Researcher: The target is the H/ACA RNA-protein complex protein Gar1 from the Asgard group, possibly just one domain of it: MKKLGKVFVVNKNGNLLVKVTKTYRLNSIVVNQQLKRLGKIVDIIGPAKNPYLVINARDAETKPSKGETVYLMDRPSKKPSSSKRKSYSRPKTKK

The starting binder is a nanobody, numbered sequentially along its chain: QVQLQESGGGLVQPGGSLRLSCAASGTLIRDYTMGWYRQAPGKERELVASINGKGELRYAESVEGRFTISRDNVKNTLYLQMNSLKPEDTAMYYCRDVYSGSWGQGTQVTVSS

Modelled complex:
Amino acid sequence: MKKLGKVFVVNKNGNLLVKVTKTYRLNSIVVNQQLKRLGKIVDIIGPAKNPYLVINARDAETKPSKGETVYLMDRPSKKPSSSKRKSYSRPKTKK
Amino acid sequence: QVQLQESGGGLVQPGGSLRLSCAASGTLIRDYTMGWYRQAPGKERELVASINGKGELRYAESVEGRFTISRDNVKNTLYLQMNSLKPEDTAMYYCRDVYSGSWGQGTQVTVSS
């Protein structure tokens, strides 16, 4: 679990700003210390040396707070070349 | 769709042990961050332990040294070994696929004399 930084601003529109020292991949999932989902990185703004992550937190699992430390969710560690996963299509009722 | 089913809860005396299991389907748990959470009455659901796809472990401070998270990748099952149980460990315990956000149904653990 990689530390991103502290929430600098919680905007009225449901976005968080997090001051960071480098850029991160858009659509990356952001969590709190309890691994509760806060949202996704939707934008990176500000000067290249002092960027801010913009996180869409409208559907946050828990209410984010200014000054709260947030983390990047770990991505899946393996990318197998062949998948044995079952289909995730909408299942019918089984009898 | 990810489905998670917990089992192994029950009534146990202080100092006792329980092993919780979480059978998973619709995902391979070896690749994702999995967690155990617990919820006592009137409290929020809190993280107890997690294991990520790299096998890195985290524990809540209140359970460190007493609880062990593990997984069996052949059975696609997550485990929580709970030792030296205390009355404050009494809660509903939930398995979670943190990446997808899916929850299990929960299993009750009650620690009482």

How does it sit?

Modeller: All the structures and binding effects here are computed predictions, not measurements. The nanobody engages two main stretches of the target. Its framework residues Tyr37, Arg45 and Leu47 hydrogen-bond along target Gln34 to Lys36, while its CDR loops meet target Met73 to Lys78. Arg96 in CDR3 also forms a salt bridge with target Glu61.

Researcher: The first trial is Arg30Trp + Lys54Leu. Stronger binder, weaker binder, or no change?

Modeller: Weaker, by prediction. Arg30 in CDR1 sits near the like charge of target Lys78, and Lys54 in CDR2 only grazes target Ser77. With hydrophobic replacements, the binder has no reliable placement, so the contacts cannot say which mutation is responsible. The starting design remains the running best.

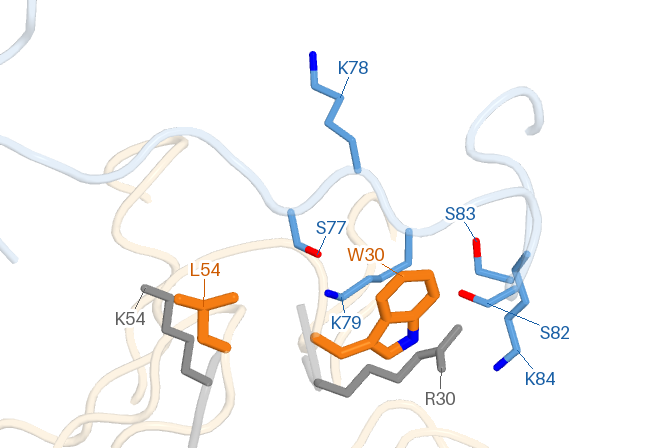
Arg30Trp + Lys54Leu near target Ser77, Lys78 and Lys79, with old side chains gray, new ones orange and target residues blue. Dashes in these pictures mark polar contacts in a single prediction; the text goes by what most predictions agree on, which may be fewer bonds.

Researcher: Might Asp31Arg + Val98Ile be expected to bind more poorly?

Modeller: No, it should bind better. In CDR1, Arg31 keeps the backbone-to-backbone hydrogen bond to target Ser77, adds another bond to that backbone and lies against target Lys79. Neighbouring Arg30 also bonds to Ser77. In CDR3, the slightly longer Ile98 reaches target Met73 as well as Leu35, extending a hydrophobic contact. Either mutation could explain the gain, and both enter the running best.

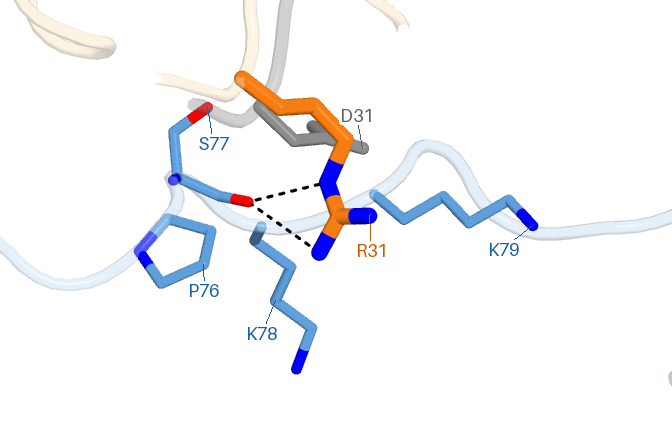
Asp31Arg beside target Pro76, Ser77, Lys78 and Lys79.

Researcher: Is Ser50Phe + Ile98Phe enhancing, neutral or detrimental for affinity?

Modeller: Strongly detrimental, as modelled. Ser50 in CDR2 skims target Leu35, and Ile98 rests on Leu35 and Met73. The variant finds no dependable pose. Two rigid rings beside the same leucine may be more than the space allows.

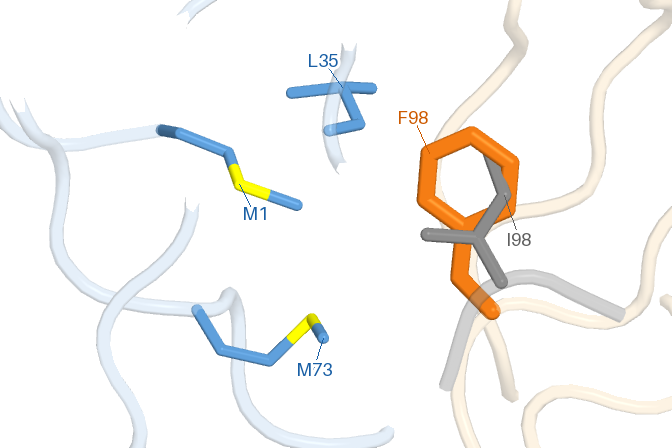
Ile98Phe, overlaid on the earlier pose, with target Met1, Leu35 and Met73.

Researcher: After Tyr32Trp + Gly53Asn, how well does it bind?

Modeller: Probably less well than the running best. Trp32 in CDR1 covers target Pro76 just as tyrosine does. Asn53 in CDR2 trades glycine's faint contact with target Ser77 for faint ones with Asp74 to Pro76. Meanwhile, binder Arg30 loses its bond to Ser77 and Arg31 leaves target Lys79, suggesting that the added bulk unsettles CDR1.

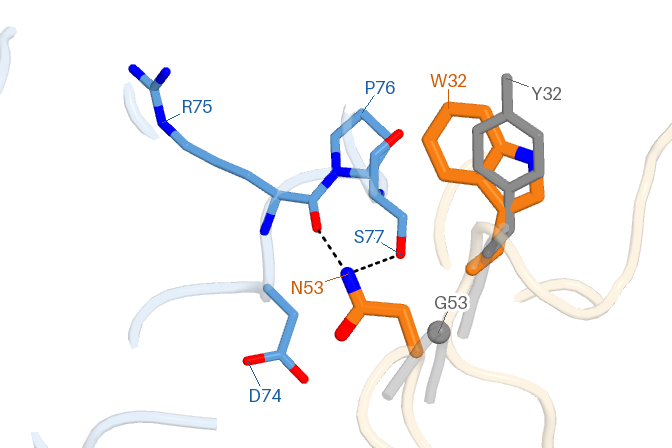
Tyr32Trp + Gly53Asn with target Asp74, Arg75, Pro76 and Ser77.

Researcher: What does Arg31Ala + Arg96His do to binding?

Modeller: It is predicted to impair it severely, leaving no trustworthy pose. Alanine cannot match Arg31's reach to target Lys79. Histidine, shorter and mostly uncharged, is a poor substitute for Arg96, which bonds to the backbone of target Leu35 and pairs with Glu61. Either loss could matter.

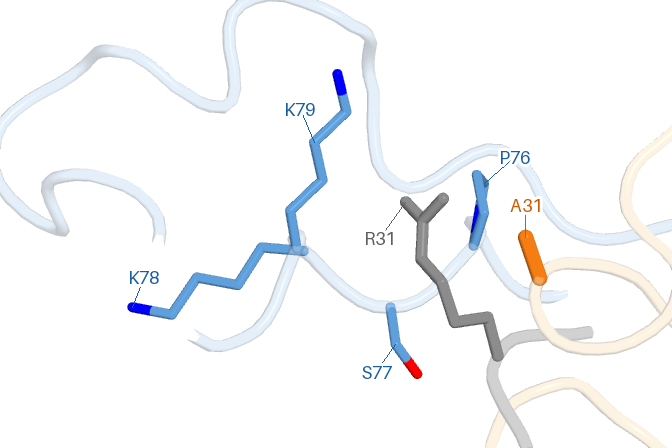
Arg31Ala beside target Pro76, Ser77, Lys78 and Lys79.

Researcher: Where would you put Tyr32Asn + Arg58Glu: stronger, weaker or unchanged?

Modeller: Among the weaker predicted binders. Asn32 hardly reaches target Pro76, where the tyrosine ring offers a broad surface. Arg58 in CDR2 lies against target Gln33 and bonds to its backbone, whereas glutamate, which cannot donate that bond, makes no lasting contact. Binder Arg31 gains packing on target Pro76 and Ser77, but Arg30 loses its Ser77 bond.

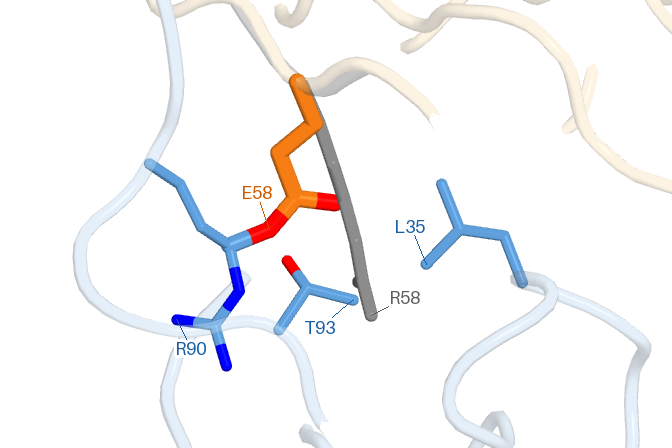
Arg58Glu, with the old binder overlaid on the new pose, and target Leu35, Arg90 and Thr93.

Researcher: Would you expect poorer binding from Asn52Tyr + Tyr99Trp?

Modeller: No, binding should be similar. In CDR2, Tyr52 exchanges asparagine's hydrogen bond to target Asp74 for packing on Asp74, Arg75 and Ser77, plus a bond to the Arg75 backbone. In CDR3, Trp99 keeps target Met73 and Pro76 and adds Ile29, but drops a backbone bond to target Arg37. Binder Arg96 also loses its Leu35 bond, and Ile98 its Met73 contact. Gains and losses seem to cancel, and the running best stays.

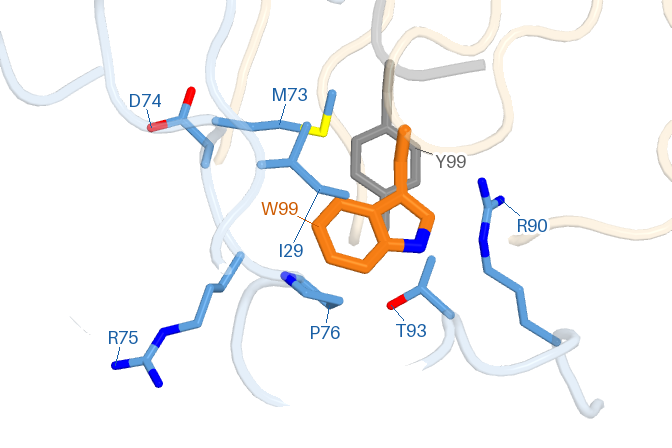
Tyr99Trp with target Ile29, Met73 and Pro76.

Researcher: How would you classify Asn52Thr + Arg58Lys?

Modeller: Neutral for predicted affinity. Thr52 touches target Asp74 without the hydrogen bond. Lys58 still bonds to the backbone of target Gln33, though it no longer packs there. Binder Glu56 comes near the like charge of Asp74. These changes appear tolerable, but neither mutation is kept.

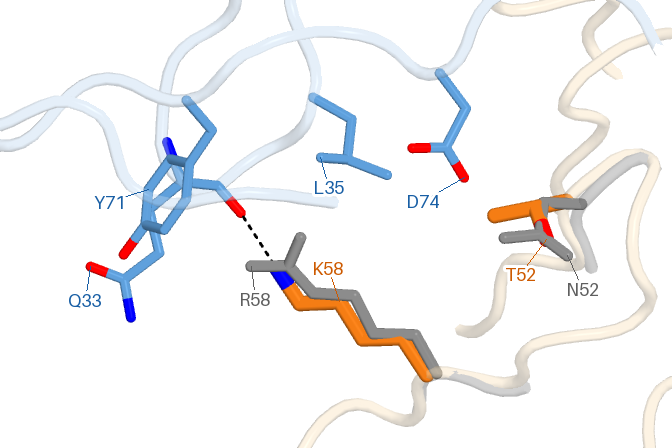
Asn52Thr + Arg58Lys with target Gln33, Leu35, Tyr71 and Asp74.

Researcher: And how well does it bind after Arg31Tyr + Arg58Lys?

Modeller: Probably about as well as before. Tyr31 retains the backbone pairing with target Ser77, loses the extra bond and leans on target Lys78 instead of Lys79. Lys58 again holds target Gln33. A backbone bond to Ser77 is lost at binder Arg30 and gained at Gly53. Arginine thus seems dispensable at position 31, though the running best retains it.

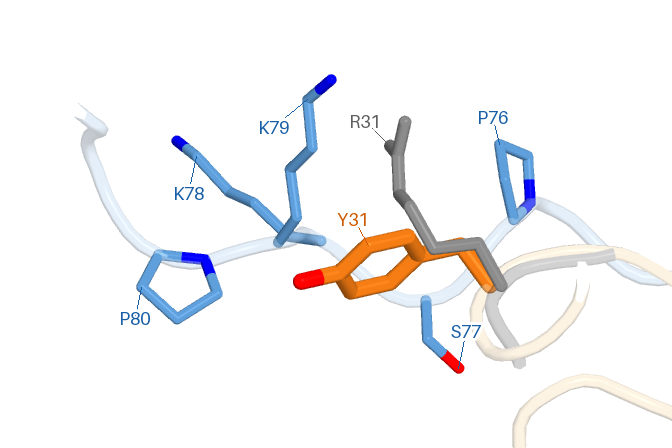
Arg31Tyr alongside target Pro76 to Pro80.

Researcher: Explain what Arg30Glu + Thr33Pro does to binding.

Modeller: It enhances predicted binding, and the pose shifts. Glu30 keeps arginine's contact with target Pro80 but not its bond to Ser77. In CDR1, Pro33 rests on target Asp74, whereas threonine touches target Met1. Binder Arg58 takes up Met1, while Tyr37 loses its bond to target Leu35. A negative charge may suit this lysine-rich part of the target, and proline may stiffen the loop, but their effects are not separated. Both join the running best.

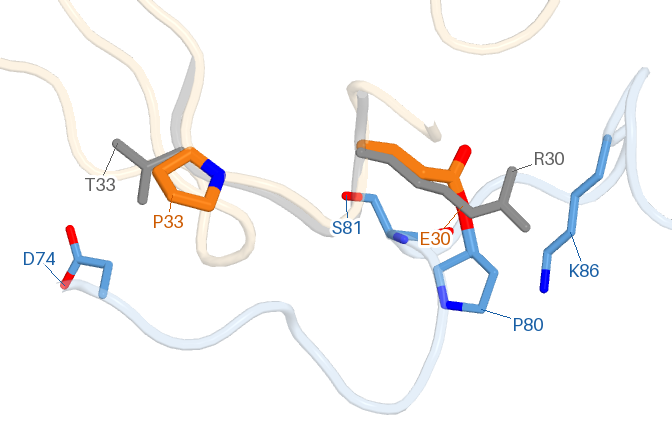
Arg30Glu + Thr33Pro, with the old binder overlaid on the new pose, near target Asp74, Pro80, Ser81 and Lys86.

Researcher: Does Arg31Ile + Arg96Trp come out stronger, weaker or the same?

Modeller: Far weaker in the prediction, with no settled pose. Neither new side chain can form a salt bridge or match arginine's hydrogen bonding. Since position 31 accepts tyrosine, suspicion falls more on losing Arg96's links to target Glu61 and Leu35.

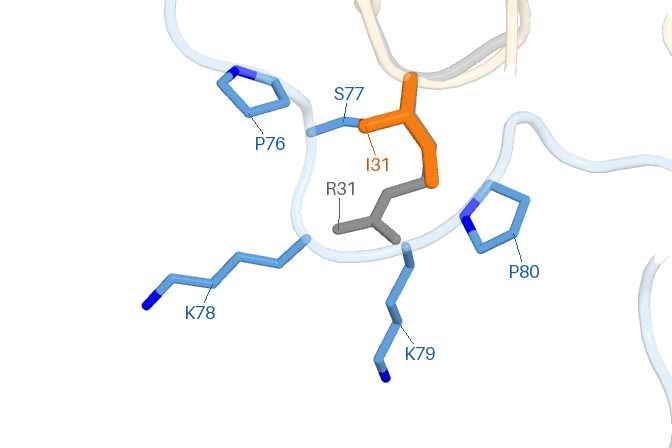
Arg31Ile, overlaid on the earlier pose, alongside target Pro76 to Pro80.

Researcher: Might Glu30Ile + Arg96Tyr bind more poorly?

Modeller: Yes, much poorer binding is expected, and again the binder cannot be placed reliably. Glu30, on target Pro80, loses its charge, and tyrosine cannot replace the salt bridge to target Glu61. Three different replacements of Arg96 now share this outcome, which points to that arginine, although each comes with a second mutation.

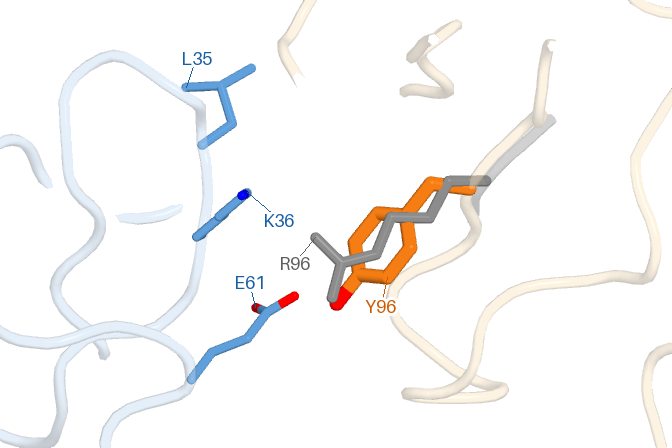
Arg96Tyr, overlaid on the earlier pose, with target Leu35, Lys36 and Glu61.

Researcher: Is Arg31Gln + Asn52His enhancing, neutral or detrimental?

Modeller: Markedly detrimental to computed affinity. Gln31 keeps only the backbone pairing with target Ser77, losing the extra bond and Lys79. His52 still bonds to target Asp74 but packs on Met1 instead. The pose moves, and binder Arg58 loses both Met1 and Gln33. Histidine may displace it, so keeping one hydrogen bond is apparently not enough.

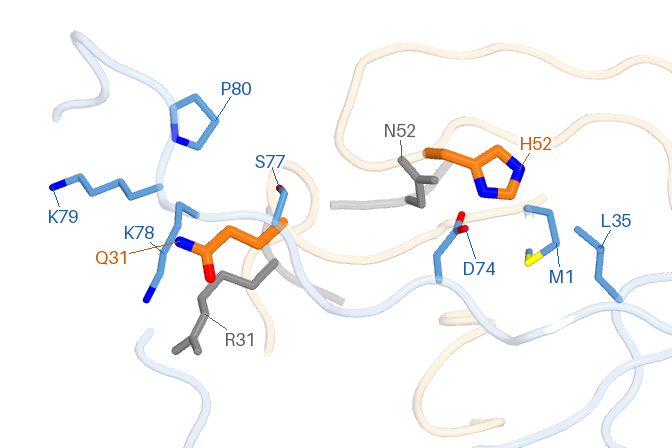
Arg31Gln + Asn52His with target Met1, Asp74, Ser77 and Lys79.

Researcher: How does binding look after Thr27Ile + Gly53Asp?

Modeller: Probably much worse than before. Position 27 in CDR1 has no persistent target contact either way. Asp53 packs on target Ser77 and bonds to it, but brings a negative charge close to target Asp74. The pose shifts: binder Pro33 leaves Asp74, Arg58 moves from Met1 to Leu35, and Arg31 trades one Ser77 bond for packing. Taken with the asparagine variant, this suggests position 53 is best left as glycine, with repulsion perhaps an added cost here.

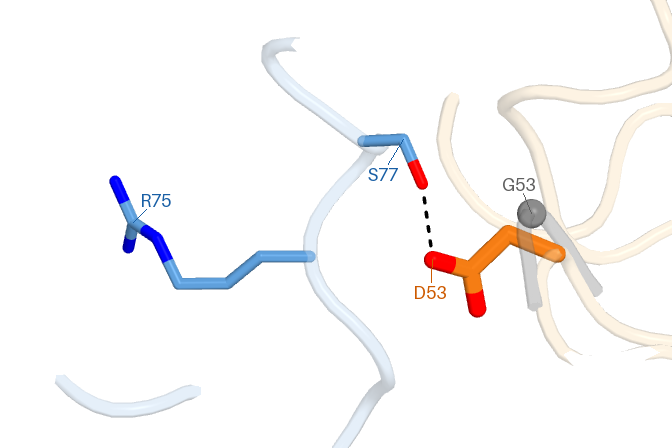
Gly53Asp beside target Arg75 and Ser77.

Researcher: What is the effect of Ser50Leu + Tyr99Pro?

Modeller: It should impair binding greatly, and no convincing pose emerges. Proline removes the ring that covers target Met73 and Pro76, and could distort the backbone that bonds to target Arg37. Leu50, like phenylalanine earlier, may crowd target Leu35.

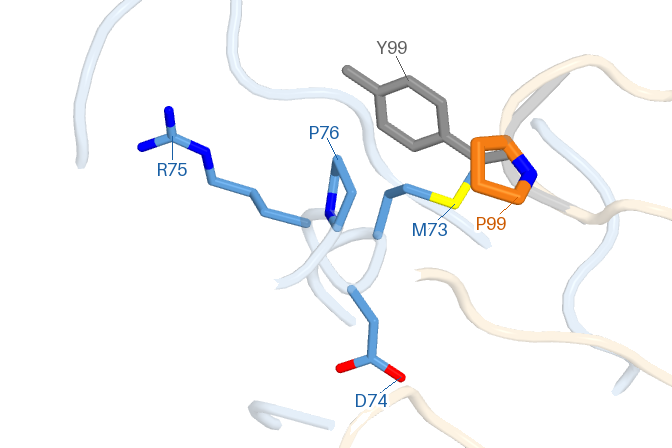
Tyr99Pro, overlaid on the earlier pose, alongside target Met73 to Pro76.

Researcher: Sort Asn52Thr + Arg58Asn: stronger, weaker or no change?

Modeller: A much weaker predicted binder. Thr52 only brushes target Asp74, and Asn58 holds neither Met1 nor Gln33. In the shifted pose, binder Pro33 loses Asp74 and Ile98 loses target Met73. Thr52 is tolerated alongside Lys58 in an earlier design, so the short, uncharged residue at 58 is the likelier cause, though the backgrounds differ.

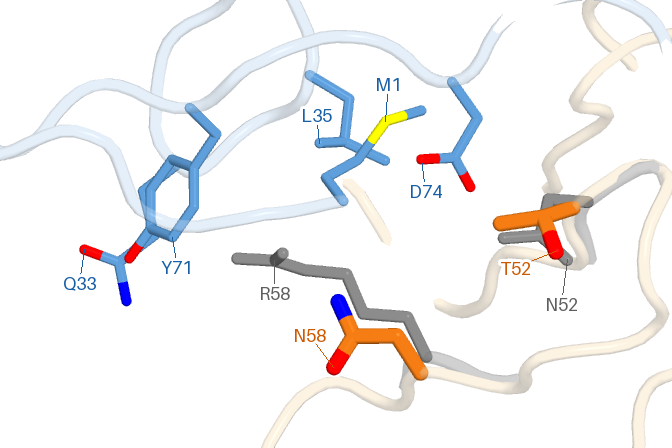
Asn52Thr + Arg58Asn with target Met1, Gln33 and Asp74.

Researcher: Would Leu28Asp + Arg58Lys be expected to bind less well?

Modeller: No, it should bind better. Yet Asp28 in CDR1 gives up leucine's contact with target Tyr88, and Lys58 keeps Met1 while losing Gln33, so the contacts don't explain the gain. Lys58 appears in two neutral pairs earlier, which hints at Asp28, perhaps through distant attraction to the target's basic tail. Both mutations enter the running best.

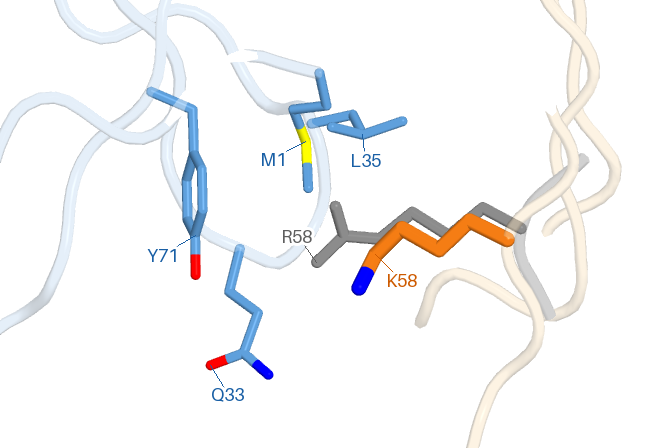
Arg58Lys with target Met1, Gln33, Leu35 and Tyr71.

Researcher: How would you classify Pro33Tyr + Tyr99Ser?

Modeller: Highly detrimental, by prediction. Tyr33 keeps target Asp74 and adds Leu35. Ser99 makes a backbone bond to target Arg37 but loses Met73 and Pro76. Binder Ile98 also comes off Met73, and Asn52 stops packing on Asp74. Uncovering that hydrophobic patch plausibly outweighs the new contacts.

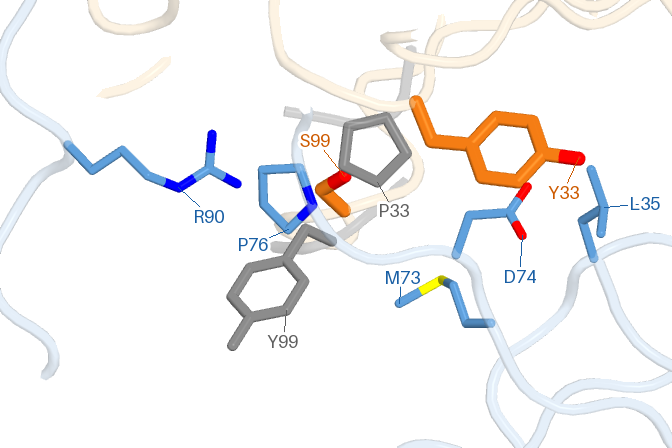
Pro33Tyr + Tyr99Ser with target Leu35, Met73, Asp74 and Pro76.

Researcher: Which design is best overall?

Modeller: The one carrying Leu28Asp + Arg30Glu + Asp31Arg + Thr33Pro + Arg58Lys + Val98Ile. It is predicted to bind far better than the start, with a confidently modelled interface in which Glu30 also bonds to target Ser83. Its sequence is: QVQLQESGGGLVQPGGSLRLSCAASGTDIERYPMGWYRQAPGKERELVASINGKGELKYAESVEGRFTISRDNVKNTLYLQMNSLKPEDTAMYYCRDIYSGSWGQGTQVTVSS

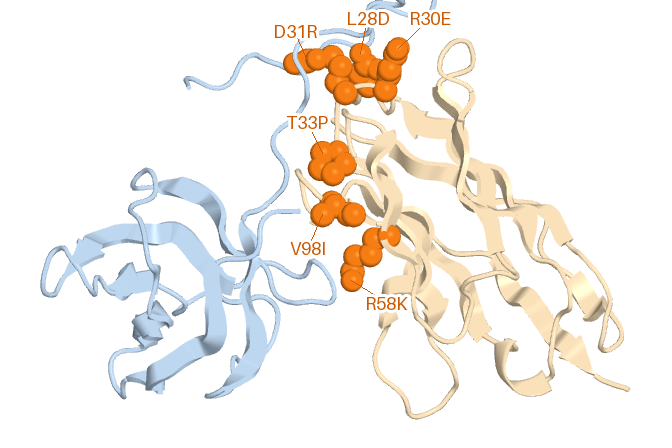
The whole final complex, with the target pale blue, the binder pale orange and side chains that differ from the start as orange spheres.

Researcher: So what does this target want from a binder?

Modeller: The predictions favor Arg96 for target Glu61 and the Leu35 backbone, with framework Tyr37, Arg45 and Leu47 lining target Gln34 to Lys36. They favor hydrophobic cover for target Leu35, Met73 and Pro76, from isoleucine at 98, an aromatic at 99 and tyrosine at 32. In CDR1, position 31 pairs with the Ser77 backbone, with arginine or tyrosine both workable, and the best design has acids at 28 and 30, Pro33 and Asn52 against target Asp74. Position 58 seems to need a long, positive side chain.

They disfavor replacing Arg96, losing the ring at 99, adding bulk at 50 and adding a side chain at 53, especially an acidic one near Asp74. Because every trial changes two residues, each of these preferences remains an inference.